Interviewer: A cysteine sits in a loop at the heart of this site on bacterial arsenate reductase, and our starting design is a 75-residue minibinder.

The target is: MAKITIYHKPTCSTCREAIGLLKDSGESFTAINYYEQPFDKKRLKALLNKAGLSPKDVLRTKEDVYKELGLAKKTLTDDELIELMVKHPDLIQRPLVEKGDEAILARPAESIKKLL

The starting binder is: SEDAIIDNIIDQAKEEYKRILRERFGSDDEIELLLIDNVTDDDMDKDLLETYLRNQGYSDEMIERVMDRFIEKLQ

Predicted structure:
């Protein structure tokens, strides 16, 4: 029995909608606020690998931290991006959802139905 | 200007979202309170903003203009 884990930002409406869909489904799940229980490099890398996503696929470019770090002008490796995302959670697109060997970026929130 | 009016409407929607979040989360979690104070346009999704605009009674034409501006800002 694979449990669902959703990594979310509580103020993000897409995250709130995805959690609502999980609640409506009746599936057992854990919600992790990754601002309170932060990712480490190993965990984030494994989660993205499971989802088949590169760090660039989940990099949020409109955030103040993206501009402050001048990331548009830099060429960064996947490992360097992951390190920055761990340091600066605002760079991470959300919600990220895993179930067993599967993971997705649930954006739009309805895509979480793929795991149900 | 029309852009300034629309940007103010989006800002009002964001402020209302903050009020809803404060009521929902209560007052005890320092990290959640900090996140509420720093809610960004990206924390609001397209459906949340549209629902707010309809609840405020904006015309379909104004809603379309606000939604187009909002999507442009997130690009």
């Amino acid at each position: 029995m694979a449990k669902i884990t959703i990594y979310h930002k509580p103020t993000c409406s897409t995250c709130r909608e995805a959690i609502g869909l999980l609640k409506d489904s009746g599936e057992s799940f854990t919600a992790i606020n990754y601002y309170e229980q932060p990712f480490d490099k190993k965990r984030l890398k494994a989660l993205l690998n499971k989802a088949g996503l590169s760090p660039k696929d989940v990099l949020r470019t409109k955030e103040d931290v993206y501009k402050e770090l001048g990331l548009a002008k830099k060429t960064l490796t996947d490992d360097e991006l992951i390190e920055l995302m761990v340091k600066h959670p605002d760079l991470i697109q959300r919600p990220l959802v895993e179930k067993g060997d599967e993971a997705i970026l649930a954006r739009p929130a309805e895509s979480i139905k793929k795991l149900l | 200007s029309e852009d300034a009016i629309i940007d103010n409407i989006i800002d009002q929607a964001k402020e209302e979202y903050k009020r809803i979040l404060r009521e929902r989360f209560g007052s005890d979690d320092e990290i959640e309170l900090l996140l509420i104070d720093n809610v960004t346009d990206d924390d609001m999704d397209k459906d949340l903003l549209e629902t707010y605009l309809r609840n405020q009674g904006y015309s379909d034409e104004m809603i379309e203009r606000v939604m187009d501006r909002f999507i442009e800002k997130l690009q």

How do they meet?

Designer: Every structure and outcome here is a computed prediction, not a laboratory measurement. The target's Cys12 lies among Lys9, Pro10, Thr11 and Ser13, with Arg60 and Arg94 nearby. A binder loop carrying Asp42 and Asp43 faces this patch, while the binder's first two helices cover the surface from target Arg16 to Tyr35. Each mutant is compared with the incumbent, the best design so far.

Interviewer: How would I31L change engagement with the target?

Designer: It weakens predicted engagement. Ile31, in the binder's second helix, rests against target Tyr35 and Glu36, and with leucine no reliable binding arrangement emerges. The two side chains are the same size but branch differently, so shape probably matters here.

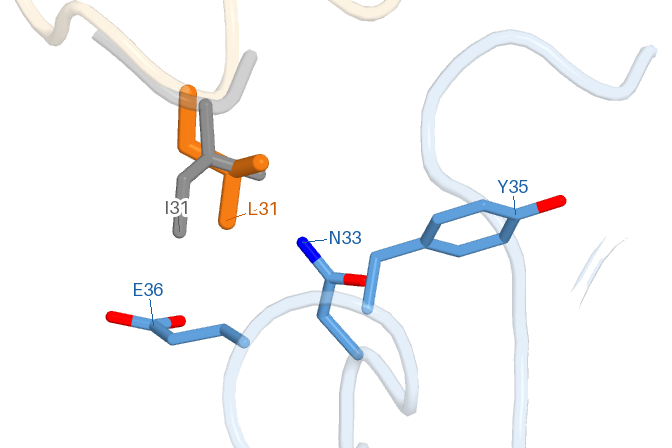
I31L near target Asn33, Tyr35 and Glu36, with the old side chain gray, the new one orange and target residues blue. The close-ups each come from a single predicted structure, whose polar contacts are dashed; the discussion ignores those that don't recur across predictions.

Interviewer: Does D45T impair binding?

Designer: Yes, modelled binding is impaired. Asp45 in the binder's loop touches target Ser13 and makes a backbone hydrogen bond to it. The mutant cannot be placed with confidence, perhaps because threonine's branching disturbs the loop.

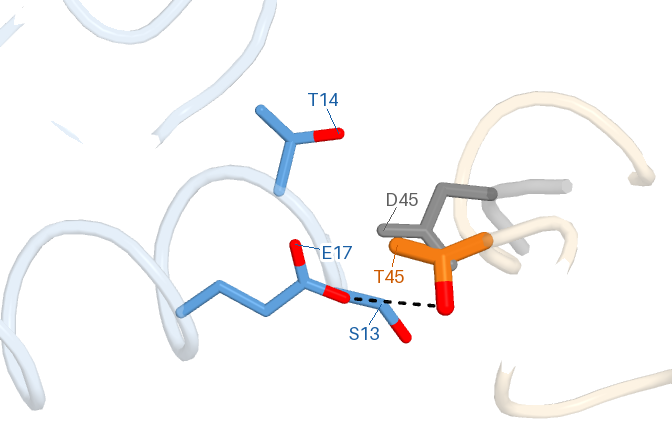
D45T beside target Ser13, Thr14 and Glu17.

Interviewer: After Q75E, does the binder attach better?

Designer: No, it is predicted to attach about as before, so Gln75 stays. This last binder residue hydrogen bonds to target Lys62 through the backbone, which glutamate does too.

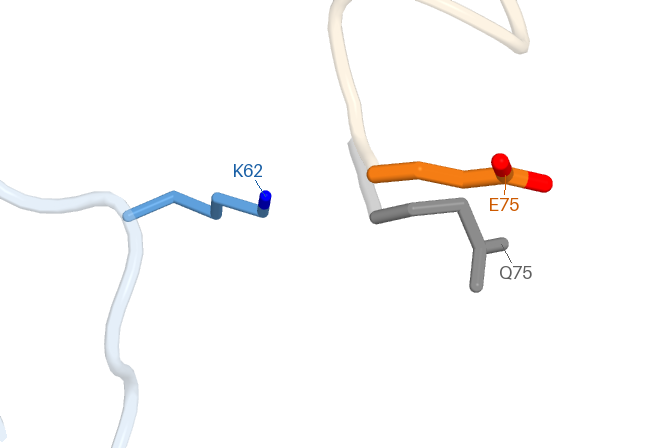
Q75E beside target Lys62.

Interviewer: Is L21M+D29S+D45R an improvement?

Designer: No, a large predicted regression, with no dependable pose. In the incumbent, Leu21 of the first helix lies against target Thr11 and Arg16, loop residue Asp29 sits near the like charge of target Glu36, and Asp45 meets target Ser13. Any relief from removing the charge at 29 seems outweighed, but no single mutation can be blamed.

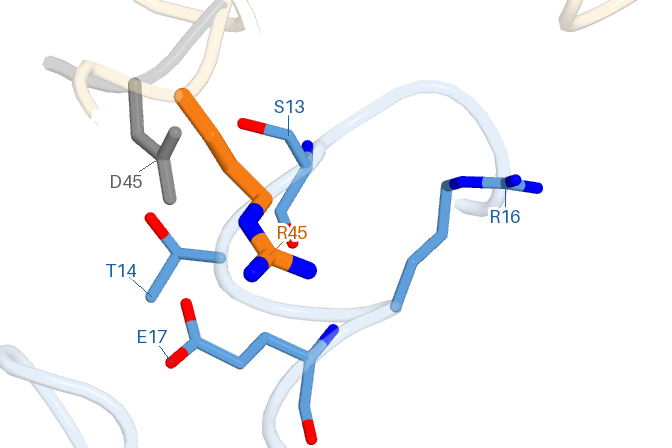
D45R laid onto the incumbent's pose, near target Ser13, Arg16 and Glu17.

Interviewer: What would Y17T+R24W+Q75Y do to engagement?

Designer: It greatly weakens computed engagement. In the binder's first helix, Tyr17 touches target Thr11 and hydrogen bonds to its backbone, and Arg24 lies against target Arg16. Binder Gln75 meets target Lys62. The mutant's placement is uncertain. Threonine is probably too short to stand in for tyrosine, though the other mutations may also contribute.

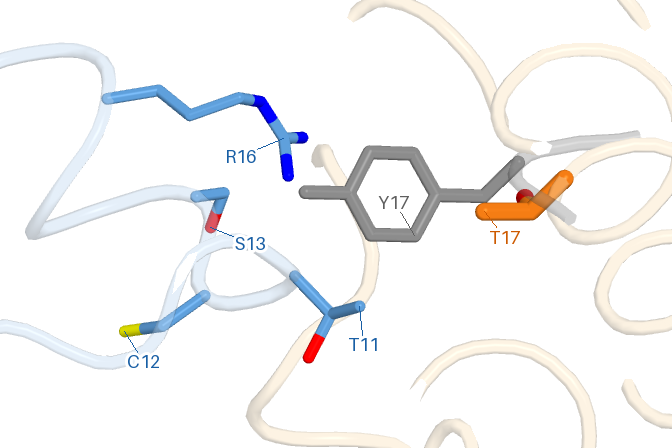
Y17T near target Thr11, Cys12, Ser13 and Arg16.

Interviewer: Does R24Q impair binding?

Designer: No, predicted binding is left intact. Binder Arg24 puts a positive charge beside target Arg16, and glutamine replaces that pairing with a hydrogen bond. The chemistry looks more favorable but brings no clear gain, so the incumbent stays.

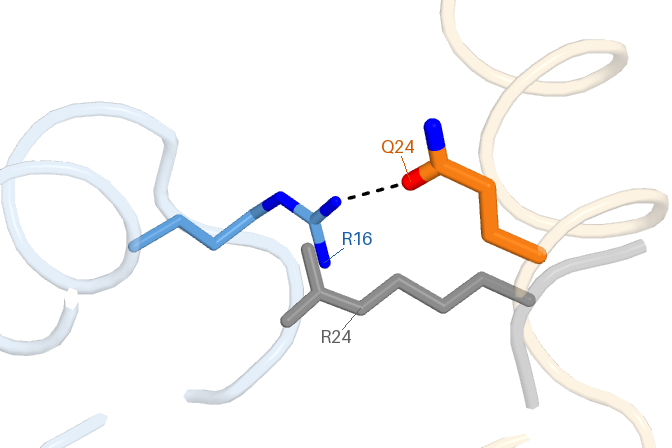
R24Q beside target Arg16.

Interviewer: Does the binder attach better with Y17F+T40K+D43S?

Designer: No, it is expected to attach far less well, and it has no settled position. Phenylalanine lacks the hydroxyl that binder Tyr17 offers target Thr11, while loop residue Thr40 only grazes target Glu63. Binder Asp43 forms salt bridges with target Lys9 and Arg94, hydrogen bonds to Thr11 and Ser13, and touches Cys12. Losing its charge is a plausible cause, though not an isolated one.

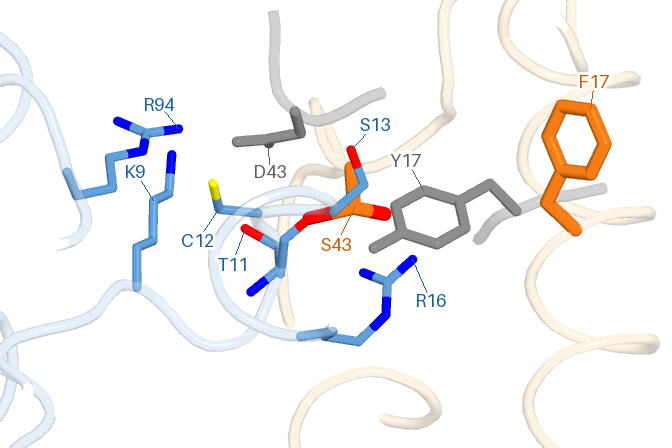
D43S and Y17F around target Lys9, Thr11, Cys12, Ser13 and Arg94.

Interviewer: Does D42W represent an improvement?

Designer: No, a large regression in modelled binding. Binder Asp42 forms salt bridges with target Arg60 and Arg94, despite the nearby negative charge of Glu63. Tryptophan yields no trustworthy complex, suggesting that a bulky neutral ring is a poor substitute for an acid among these arginines.

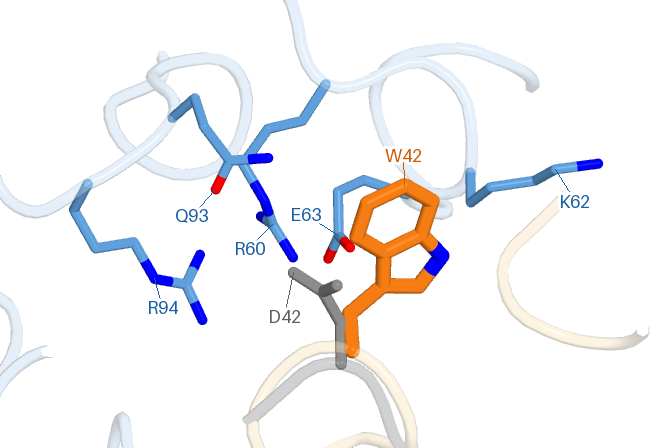
D42W laid onto the incumbent's pose, near target Arg60, Glu63 and Arg94.

Interviewer: How would D43W+M44Q+L74N change engagement?

Designer: It weakens predicted engagement and leaves the pose unresolved. Met44 in the binder's loop only brushes target Ser13, as Leu74 in its fourth helix does target Lys62. That makes the loss of the well-connected Asp43 the likeliest explanation, although the effects cannot be separated.

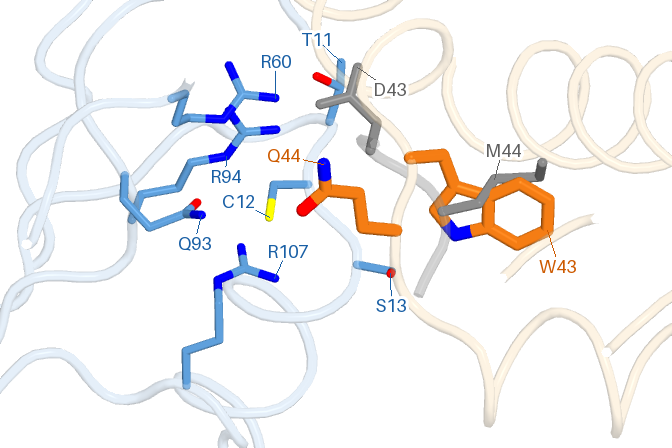
D43W and M44Q laid onto the incumbent's pose, near target Thr11, Cys12, Ser13 and Arg94.

Interviewer: Does Y17F+L35G+D42S impair binding?

Designer: Yes, computed binding is severely impaired, with no reliable placement. Leu35 in the binder's second helix nestles against target Lys9, Pro10 and Tyr35. Glycine removes that side chain and may loosen the helix. The binder also loses the Tyr17 hydroxyl and the Asp42 charge, so any of the mutations could matter.

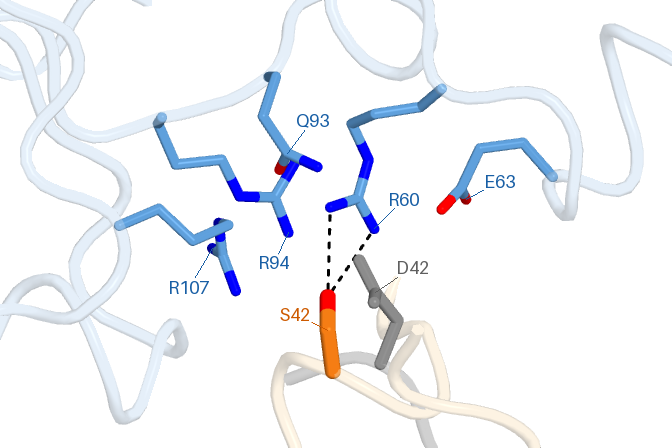
D42S near target Arg60, Glu63, Arg94 and Arg107.

Interviewer: After F25I+L35F+I36S, is attachment better?

Designer: No, predicted attachment is far worse. Phe25 in the binder's first helix covers target Pro10, Leu35 meets the same proline, and Ile36 in the second helix lightly touches target Thr11. The mutant finds no convincing fit, possibly because so much of this hydrophobic surface is reshaped at once.

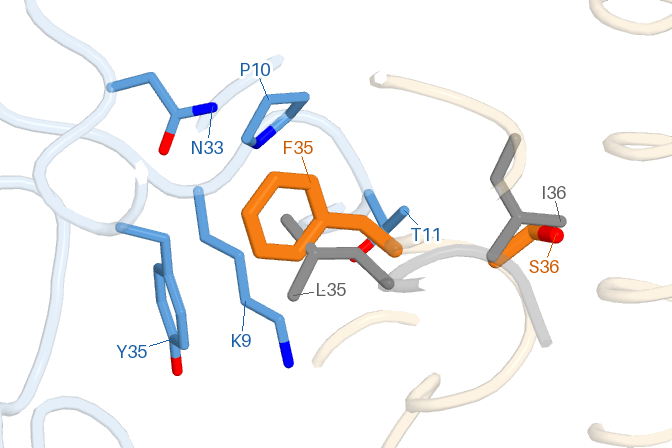
L35F and I36S near target Lys9, Pro10, Thr11 and Tyr35.

Interviewer: Is R24E+D42E+D43E an improvement?

Designer: Yes, a large predicted improvement, and it becomes the incumbent. Binder Glu24 turns the like-charge pairing with target Arg16 into a salt bridge. Glu42, one carbon longer than aspartate, keeps target Arg60 and Arg94, adds Arg107 and no longer sits close to Glu63. Glu43 gives up target Arg94 but retains the Lys9 salt bridge, the Cys12 contact and the hydrogen bonds to Thr11 and Ser13. Binder Leu74 also gains a backbone hydrogen bond to target Lys62. This mutant alone cannot apportion the credit.

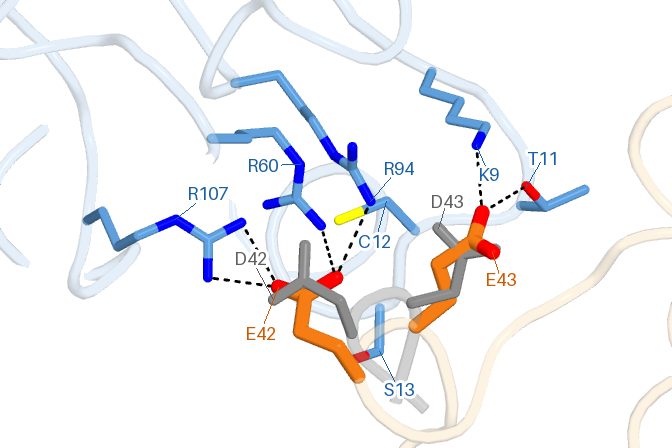
D43E and D42E among target Lys9, Cys12, Arg60, Arg94 and Arg107.

Interviewer: How would E43D change this incumbent's engagement?

Designer: It weakens modelled engagement. Binder Asp43 regains the salt bridge to target Arg94 but loses the hydrogen bond to Thr11. Meanwhile binder Glu42 loses target Arg94 and ends up near Glu63. Glutamate at 43 therefore helps in its own right, perhaps partly by leaving that arginine to its neighbor.

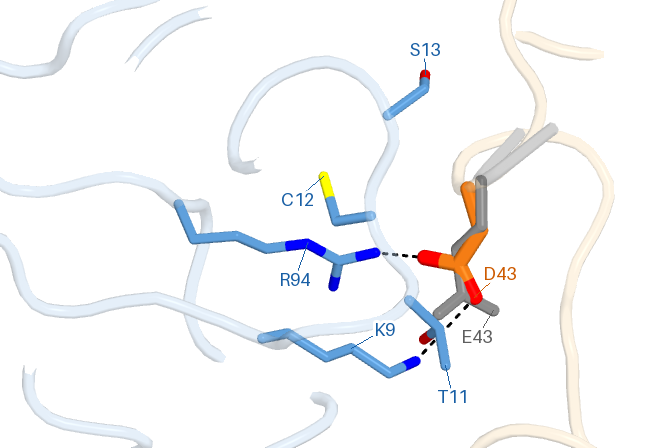
E43D near target Lys9, Thr11, Cys12, Ser13 and Arg94.

Interviewer: Does E42L impair binding?

Designer: Yes, predicted binding is greatly impaired. Leucine cannot make the salt bridges that binder Glu42 forms with target Arg60, Arg94 and Arg107, and the complex becomes uncertain. Together with the tryptophan result, this points to a need for negative charge here.

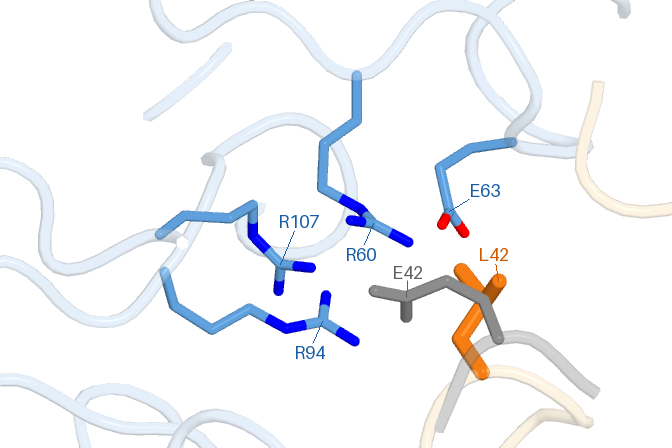
E42L laid onto the incumbent's pose, near target Arg60, Arg94 and Arg107.

Interviewer: Does the binder attach better after E42L+E43D+D47K?

Designer: No, it is computed to attach far less well, with no clear pose. The mutations at 42 and 43 each hurt alone, and together they alter both acids facing the target's basic patch. Asp47, in the binder's third helix, has no consistent target contact, and its part is unknown.

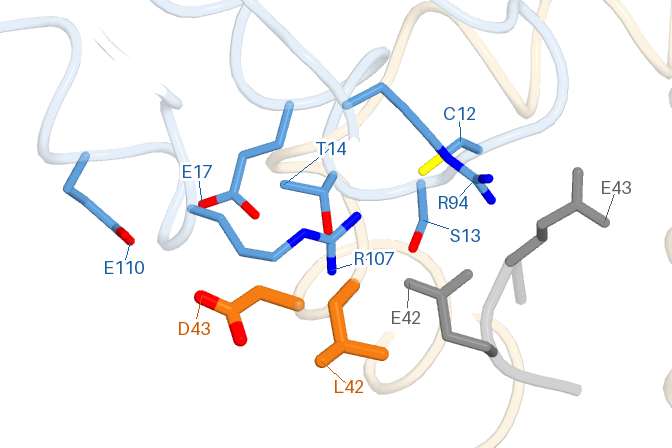
E43D and E42L laid onto the incumbent's pose, near target Cys12, Ser13, Arg94 and Arg107.

Interviewer: Does D41Y represent an improvement?

Designer: No, predicted binding is neither better nor worse, and Asp41 stays. Neither residue at this binder loop position keeps in touch with the target. Binder Asp45 stops resting against target Ser13, at no evident cost.

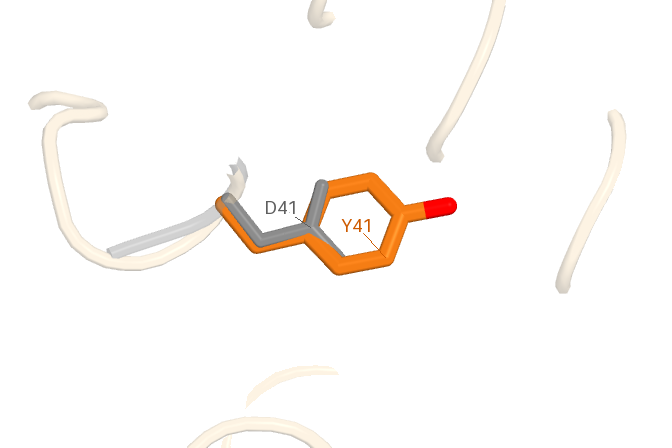
D41Y, with no target residue close enough to be drawn.

Interviewer: How would E16N change engagement?

Designer: It strengthens predicted engagement, and this mutant becomes the incumbent. Position 16 lies in the binder's first helix, where neither glutamate nor asparagine makes a lasting target contact. The contacts do not explain the gain.

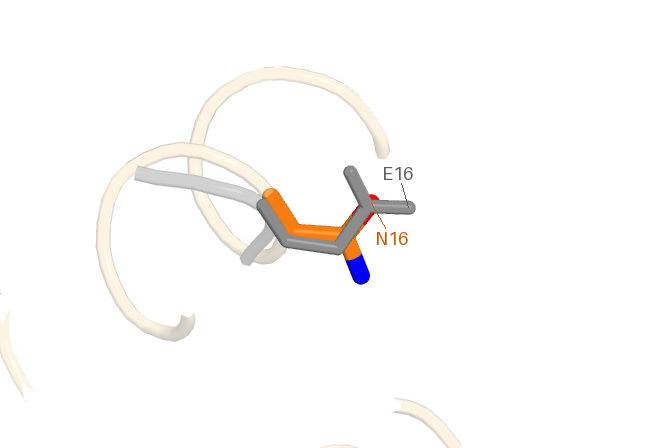
E16N, with no target residue near enough to show.

Interviewer: Does D45N impair binding?

Designer: Yes, modelled binding is impaired. In this incumbent, Asp45 simply leans on target Ser13. Asparagine adds a backbone hydrogen bond there and a hydrogen bond to target Glu17, but binder Met44 loses its own backbone hydrogen bond to Ser13. The new bonds may come at the expense of the loop's fit.

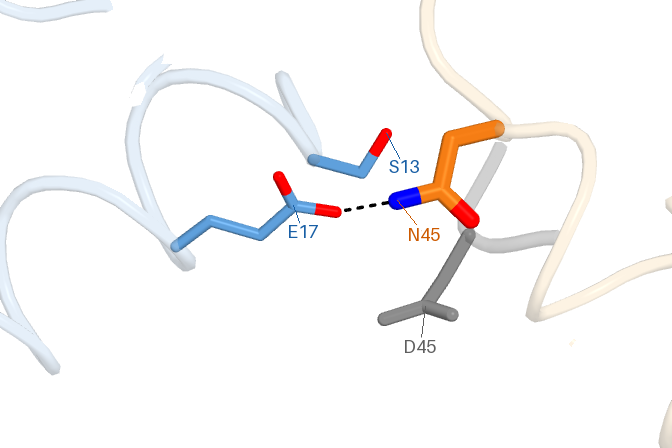
D45N beside target Ser13 and Glu17.

Interviewer: With binder Asn16 in place, does E43D make it attach better?

Designer: No, it is predicted to attach far less well. Again binder Asp43 picks up target Arg94 and drops the hydrogen bond to Thr11. This time binder Glu42 loses both target Arg94 and Arg107 while coming close to Glu63, which may explain the larger penalty.

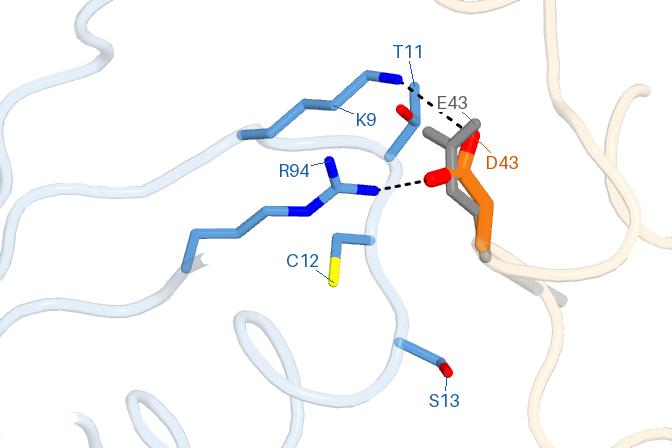
E43D among target Lys9, Thr11, Cys12, Ser13 and Arg94.

Interviewer: Which design is best overall?

Designer: The one carrying E16N+R24E+D42E+D43E. Its predicted binding is far better than the starting design's, and its interface is modelled with confidence.

Its sequence is: SEDAIIDNIIDQAKENYKRILREEFGSDDEIELLLIDNVTDEEMDKDLLETYLRNQGYSDEMIERVMDRFIEKLQ

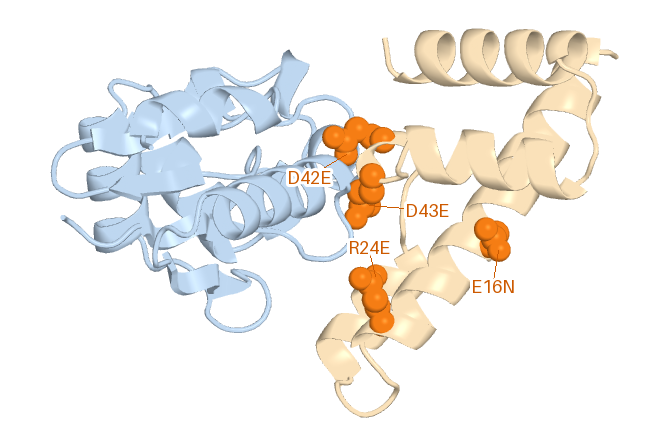
The whole final complex, with the target pale blue, the binder pale orange and the side chains that differ from the start as orange spheres.

Interviewer: What does this target want from a binder?

Designer: The predictions favor a pair of loop glutamates facing the positive charges around target Cys12. Binder Glu42 takes target Arg60, Arg94 and Arg107, while Glu43 takes target Lys9, Thr11 and Ser13. Length appears to matter as well as charge, since aspartate at 43 seems to compete with its neighbor for Arg94. Binder Glu24 complements target Arg16, though its separate contribution is unknown, and Asn16 is favored for no visible reason.

Around that center, the predictions favor keeping binder Ile31 against target Tyr35 and binder Asp45 beside target Ser13. They also support binder Tyr17, Leu21, Phe25 and Leu35 as an aromatic and hydrophobic cover for target Pro10 and Thr11, although that evidence comes only from combined mutations. They argue against leucine or tryptophan at binder position 42, a shorter acid at 43, and even such modest substitutions as leucine at 31 or threonine or asparagine at 45.